Interviewer: The target is a TIGR02453 family protein from Cytophagales: MNLSNSLQFLHALAANNSKEWMDANRSWYQECRQEFIAFVGELIQQMQAFDPGLAGIQAKDTIFRINRDIRFSNDKRPYKTNFGAAISEGGKHSANPSYYLHVQPGENFIGGGIYMPQAEVLKKIRQEVDYNPEELKKIVSEPNFRKVYGEIRGEKLKTAPKGYPKDHPNIEFLKLKSYVVLHELSDAEVTSDRLIEDAVSYFKAMKPFNDYLTVAVS

The starting minibinder is: MVRMSDATVRAALAGWYFNRLDDLDGEEDIEEVRSMIKQFLRFLPDIDPKIRKDYERMLRALDEEED

Structure prediction before any mutation:
Amino acid sequence: MNLSNSLQFLHALAANNSKEWMDANRSWYQECRQEFIAFVGELIQQMQAFDPGLAGIQAKDTIFRINRDIRFSNDKRPYKTNFGAAISEGGKHSANPSYYLHVQPGENFIGGGIYMPQAEVLKKIRQEVDYNPEELKKIVSEPNFRKVYGEIRGEKLKTAPKGYPKDHPNIEFLKLKSYVVLHELSDAEVTSDRLIEDAVSYFKAMKPFNDYLTVAVS
Amino acid sequence: MVRMSDATVRAALAGWYFNRLDDLDGEEDIEEVRSMIKQFLRFLPDIDPKIRKDYERMLRALDEEED
């Protein structure tokens, strides 16, 4: 099971991004969409081995729509050129930590954590980082986490967040605007029959990080 | 495996954000759309200038609609 057909479709869509082309290729889109739903369904099923909280999440509810919201945009192209899925307790728009899969030719990746939290949520995360930094340090120092993700990536404030001194010993964690991890996937990886196995392994590696964030925002 | 460049990280985060934004119900979510665009522009200031300009225009159009 891989997403080779989806990458071919998305490549063609990117070159022919119009309603007329999509209407002429609708069956190809629907085939790719059903394959993506089935793929994410298999991910969720295998991921329950390390995250039983995912039980009952339906793959079709994790998938982002292909249509763009072009109401006020100068770019009137009607379709996204990616398939994306966010697996999270509370749904794909949840403020909970998530597991994210993104398929786009030359721009595929796996993501996780809490992306662009609202101010109230970000404050809770910073309080947890200030209170329990050693657990976070342990999580990000774990060899498999470092191998897959390297570090937490989330853009940083230029200065210390309000309420924290600039010489705070954990200031670099506190300056993050988001608490996310990312792993690139090549097109070759996406077209490989190892994709499910590899994706499950990558998502497993971020589970302790997602757990830390769940505690922080609880 | 290898550390993603800062530019690659910004592109990935923008793509993830656009999926969330484009999935909202438009008219009932105008305030949420405006809030998400403001958050995007604040949190990803070094994104591709063409993308940034399009979202800045979208924000202005949403503000004008409220008048």
């Amino acid at each position: 099971m891989n997403l080779s057909n989806s990458l071919q479709f998305l490549h063609a869509l990117a070159a022919n991004n119009s309603k007329e082309w999509m209407d002429a290729n609708r069956s190809w889109y629907q085939e790719c969409r059903q394959e993506f739903i089935a793929f994410v369904g298999e991910l969720i099923q295998q991921m329950q081995a390390f995250d039983p909280g995912l039980a009952g999440i339906q793959a079709k509810d994790t998938i982002f729509r292909i249509n763009r919201d072009i109401r006020f945009s100068n770019d009137k192209r009607p379709y996204k050129t990616n398939f994306g899925a966010a697996i999270s307790e509370g749904g794909k728009h949840s403020a909970n930590p998530s597991y994210y899969l993104h398929v786009q030719p030359g721009e595929n990746f796996i993501g996780g954590g809490i992306y662009m939290p609202q101010a109230e949520v970000l404050k809770k995360i910073r309080q947890e980082v200030d209170y329990n930094p050693e657990e976070l340090k342990k999580i990000v120092s774990e060899p498999n986490f470092r191998k897959v993700y390297g570090e937490i990536r989330g853009e940083k404030l230029k200065t210390a967040p309000k309420g924290y001194p600039k010489d705070h010993p954990n200031i670099e964690f506190l300056k993050l605007k988001s608490y996310v991890v990312l792993h690139e996937l090549s097109d070759a990886e996406v077209t490989s029959d190892r994709l499910i196995e590899d994706a499950v392994s990558y998502f497993k590696a971020m589970k302790p990080f997602n757990d830390y964030l769940t505690v922080a925002v609880s | 495996m290898v550390r993603m460049s800062d530019a690659t990280v910004r592109a990935a985060l923008a793509g993830w954000y656009f999926n969330r934004l484009d999935d909202l119900d438009g008219e009932e979510d105008i305030e949420e759309v405006r809030s998400m665009i403001k958050q995007f522009l604040r949190f990803l200031p070094d994104i591709d200038p063409k993308i940034r300009k399009d979202y800045e225009r979208m924000l202005r159009a949403l503000d004008e609609e409220e008048d």

Designer: Every structure and binding outcome here comes from computation, not experiment.

Interviewer: The first mutation is V2R, at a binder loop position with no lasting target contact. Can it out-bind the starting design, our reference?

Designer: No, the prediction is a tie, so the reference stays. The arginine forms a salt bridge with target Glu184, perhaps too exposed to water to add much.

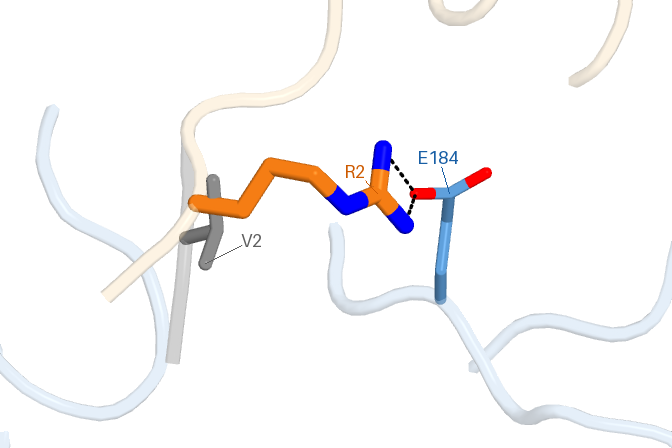
V2R is shown with the old side chain gray, the new one orange and target Glu184 blue. In every panel, a dashed line is a polar contact in that particular model; the text counts only contacts that most of the models share.

Interviewer: Evaluate F43T with M58R. Binder Phe43, in helix 2, rests on target Met116 and Lys177; binder Met58, in helix 3, on target Phe72 and Ser73.

Designer: The pair is predicted to outperform the reference and replaces it. Both positions keep their partners, and the arginine adds a hydrogen bond to target Asp69's backbone. That may outweigh repulsion from nearby target Arg68, though neither mutation is isolated.

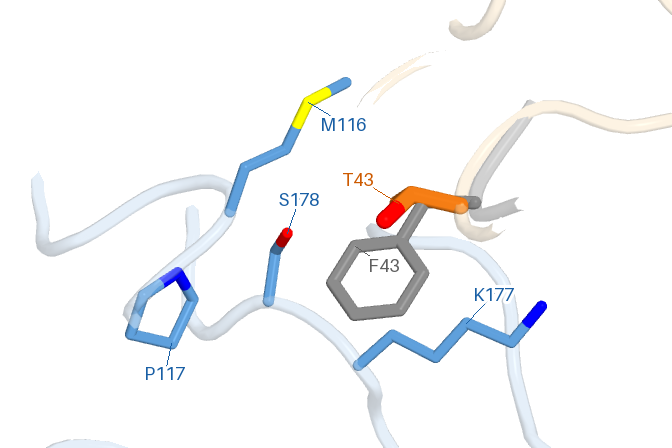
F43T is shown with target Met116 and Lys177.

Interviewer: Binder Val9, in helix 1, lies against target Arg153 and Leu182. Is binding worse after V9M?

Designer: No, modelled binding is about the same, so valine stays. Methionine meets the same residues, suggesting that extra length offers nothing here.

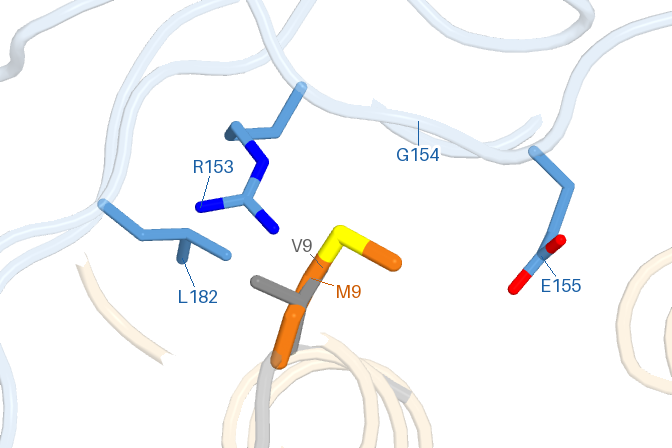
V9M appears beside target Arg153 and Leu182.

Interviewer: What affinity change is expected from A12F with R42S? Binder Ala12, in helix 1, touches target Phe109 and Leu182; binder Arg42, in helix 2, hydrogen-bonds through its backbone to target Lys177.

Designer: None to speak of is predicted, so neither is kept. Phenylalanine contacts target Glu107, Phe109 and Glu184, a partly acidic patch that may offer a ring little. Serine preserves the backbone bond.

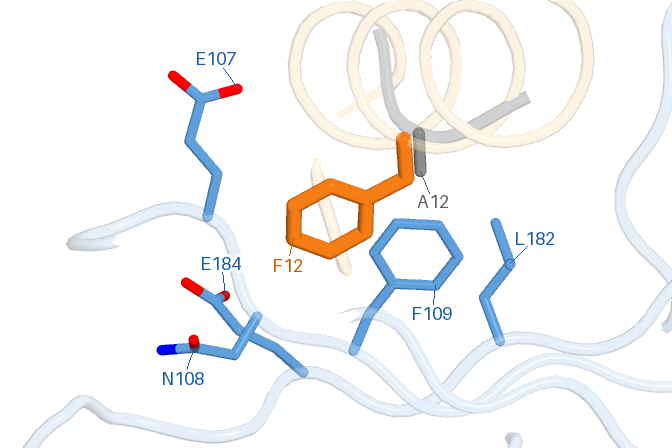
A12F is shown with target Glu107, Phe109 and Glu184.

Interviewer: What happens with R3K, L13K and Y17F? The binder's loop Arg3 pairs with target Glu151. In helix 1, the leucine touches target Val180 and Leu182, and the tyrosine touches target Tyr115 and Met116.

Designer: Predicted binding weakens, so the reference stands. Binder Lys3 loses the salt bridge, while Phe17 keeps its partners. Binder Lys13 pairs with target Glu155, but binder Arg10 stops doing so, so the new charge may merely displace an existing one.

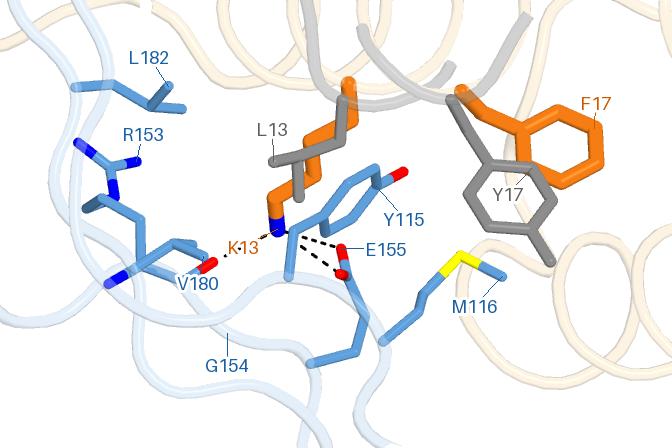
L13K and Y17F appear with target Tyr115, Met116 and Glu155.

Interviewer: Can G15E, D23Y and E65Q together out-bind the reference? In helix 1, the glycine grazes target Tyr100 and His102, while the aspartate bonds to target Lys92, His93 and the Arg65 backbone. The helix 3 glutamate touches target Phe72.

Designer: No, the variant falls short in prediction and is dropped. Tyrosine loses the aspartate's polar network, binder Glu15 approaches the like-charged target Glu107, and glutamine hardly reaches target Phe72. Any of these could contribute.

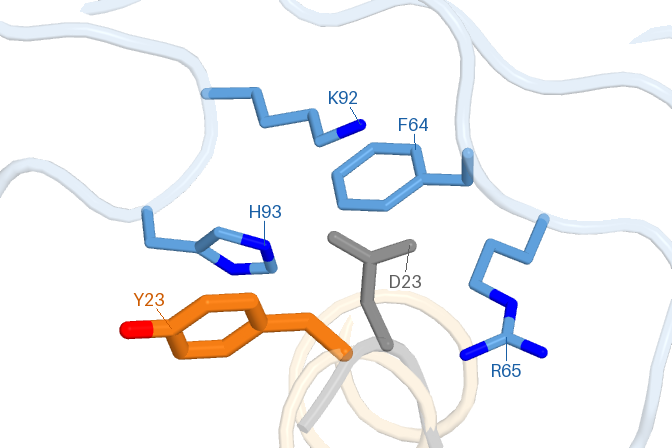
D23Y is shown with target Phe64, Arg65, Lys92 and His93.

Interviewer: Evaluate I47F, at a binder loop position without persistent target contact.

Designer: It is predicted to outperform the reference and is carried forward. Phenylalanine makes no lasting target contact either, so the contacts don't explain the gain.

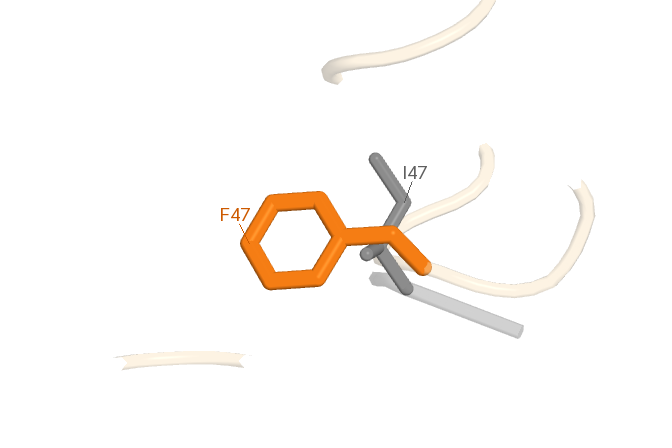
I47F is shown with no target residue close enough to draw.

Interviewer: Is binding worse after A12I, E27D and R58P? The alanine touches target Phe109 and Leu182, the helix 2 glutamate pairs with target Arg71, and the arginine engages target Asp69, Phe72 and Ser73.

Designer: Yes, predicted binding is far worse, and the reference stays. Isoleucine and aspartate keep their positions' partners, but proline loses the hydrogen bonds to target Asp69 and Ser73. Lacking a backbone amide hydrogen, it may also disrupt helix 3.

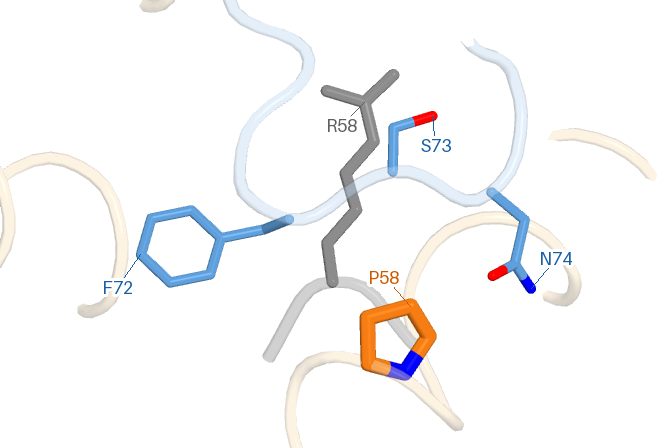
R58P appears with target Phe72, Ser73 and Asn74, the old binder overlaid on the new pose.

Interviewer: Binder Arg20, in helix 1, leans on target Phe64, His93 and Tyr115. What affinity change is expected from R20Y?

Designer: A predicted decrease, so arginine stays. Tyrosine bonds to target Lys92's backbone but leaves target Tyr115, and binder Arg10 loses its salt bridge. The rigid ring may shift how the helix sits.

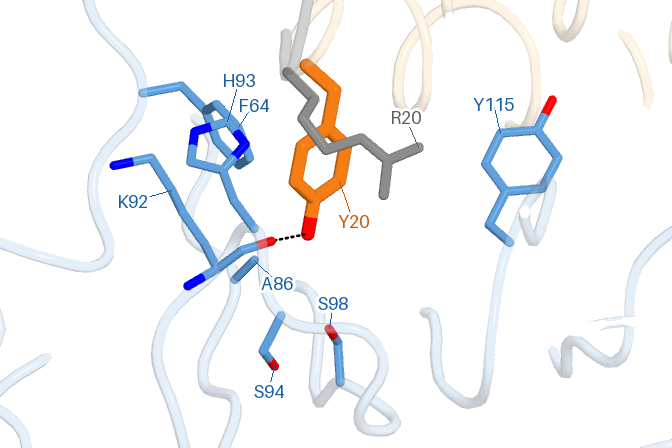
R20Y is shown with target Phe64, Lys92, His93 and Tyr115.

Interviewer: What happens with R3D, R42Q and R58M? These binder arginines respectively pair with target Glu151, skim target Lys177, and hydrogen-bond to target Asp69 and Ser73.

Designer: Modelled binding gets weaker, so none is kept. Aspartate has no stable partner, glutamine's backbone bonds to target Lys177, and methionine retains only target Phe72. The lost polar contacts plausibly outweigh the gains.

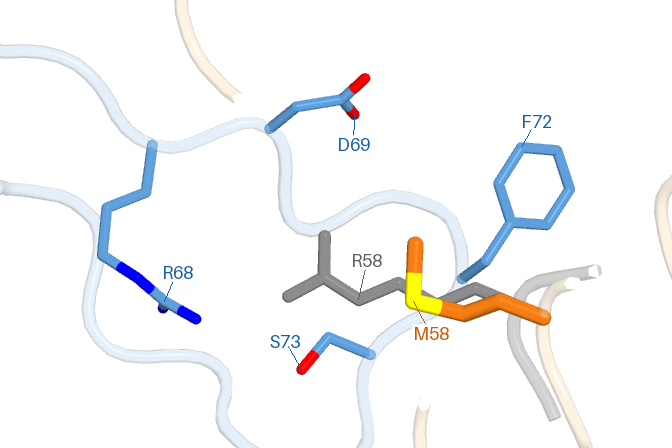
R58M appears with target Asp69, Phe72 and Ser73.

Interviewer: Can A12R with A14I out-bind the reference? Binder Ala12 touches target Phe109 and Leu182; binder Ala14, on the same helix, has no regular partner.

Designer: Yes, it is predicted to, and becomes the reference. Arginine keeps that packing and adds salt bridges to target Glu107 and Glu184, while isoleucine brushes target Tyr115. A long, positively tipped side chain seems to suit this patch, though isoleucine may contribute.

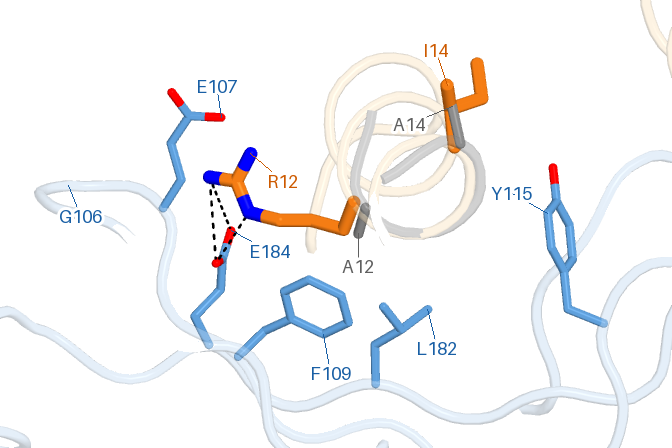
A12R and A14I are shown with target Glu107, Phe109, Tyr115 and Glu184.

Interviewer: Evaluate W16M. Binder Trp16, in helix 1, covers target Ser98, Tyr100, Gly111 and Gly112.

Designer: It is predicted to underperform the reference and is dropped. Methionine contacts target Tyr100, Phe109 and Tyr115 instead. Glycines leave backbone exposed, which a broad, flat ring probably covers better.

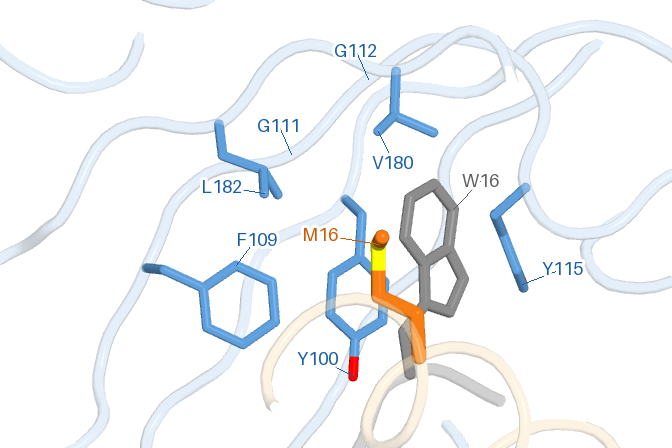
W16M appears with target Tyr100, Phe109, Gly111 and Gly112.

Interviewer: Binder Met36, in helix 2, only just reaches target Gln118. Is binding worse after M36F?

Designer: Yes, computed binding is worse, so methionine stays. Phenylalanine's contact is equally faint. Elsewhere, binder Asp25 switches salt-bridge partners and binder Asp54 and Arg58 lose polar contacts, so the effect may be indirect.

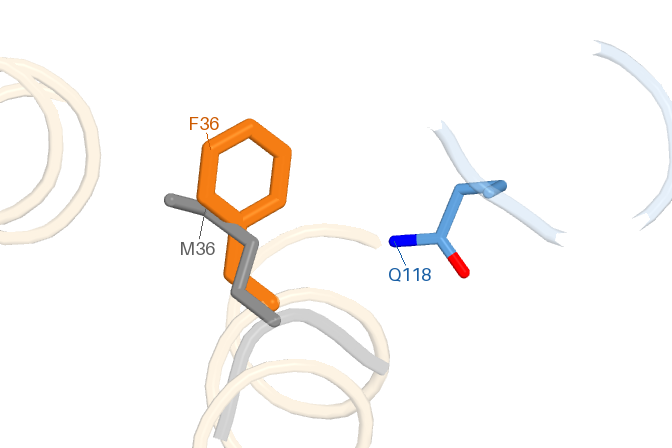
M36F is shown beside target Gln118.

Interviewer: What affinity change is expected from L13A, S35K and K50E? The leucine contacts target Tyr115, Val180 and Leu182. The helix 2 serine grazes target Gln118, and the helix 3 lysine grazes target Asn74.

Designer: A predicted increase, making this the reference. Alanine keeps only target Tyr115, against which binder Ile14 now settles. The new lysine's backbone bonds to target Gln118, the glutamate bonds to target Asn74, and binder Asp22 gains a salt bridge with target Arg65. A smaller residue may seat helix 1 better, but the mutations' effects can't be separated.

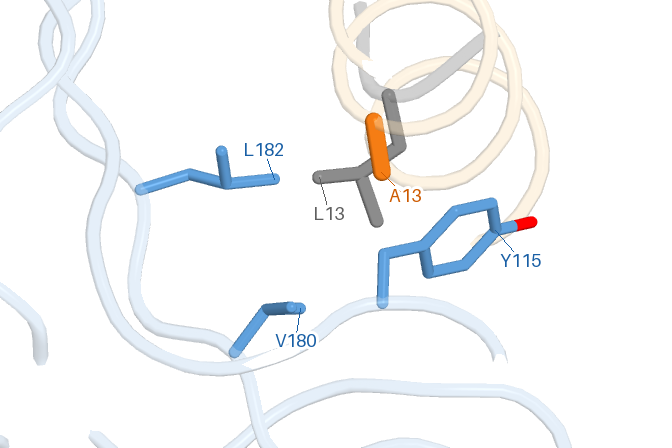
L13A appears with target Tyr115, Val180 and Leu182.

Interviewer: What happens with V2R, W16M and D54E? The valine has no lasting partner, the tryptophan covers target Ser98, Tyr100, Gly111 and Gly112, and the helix 3 aspartate engages target Phe72, Ser73 and Asn74.

Designer: Predicted binding gets much weaker, so the reference holds. Arginine finds no partner, methionine misses target Ser98 and Gly112, and glutamate keeps only the bond to target Ser73. W16M is unfavorable alone, and D54E may compound it.

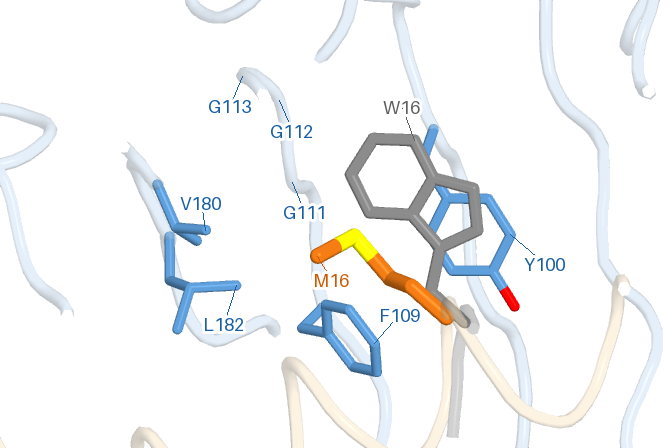
W16M is shown with target Tyr100, Phe109, Gly111 and Gly112.

Interviewer: Which design is best overall?

Designer: The one carrying A12R, L13A, A14I, S35K, F43T, I47F, K50E and M58R, predicted to bind far better than the start, with a confidently modelled interface: MVRMSDATVRARAIGWYFNRLDDLDGEEDIEEVRKMIKQFLRTLPDFDPEIRKDYERRLRALDEEED

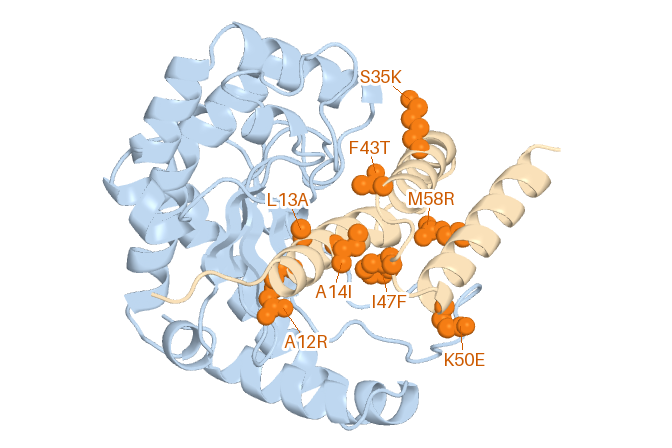
The final complex shows the target pale blue, the binder pale orange and the mutated side chains as orange spheres.

Interviewer: What does this target want from a binder?

Designer: The predictions favor an interface built on helix 1. Single mutations support the flat ring of binder Trp16 over the target's glycines, and the flexible binder Arg20 beside target Phe64. Binder Asn19, Asp22 and Asp23 supply a polar network around target Arg65, Lys80 and Lys92. Helix 2 rests on target Met116, and helix 3 on target Phe72.

Less certainly, grouped mutations favor binder Arg12 by the target's glutamates, a small residue at binder position 13 beside Ile14, short acids at 23 and 54, and arginine at 58. Binder Phe47 is favored without an evident reason. The predictions discourage aromatic rings at binder positions 20 and 36, and probably also proline within helix 3 and an acid facing target Glu107.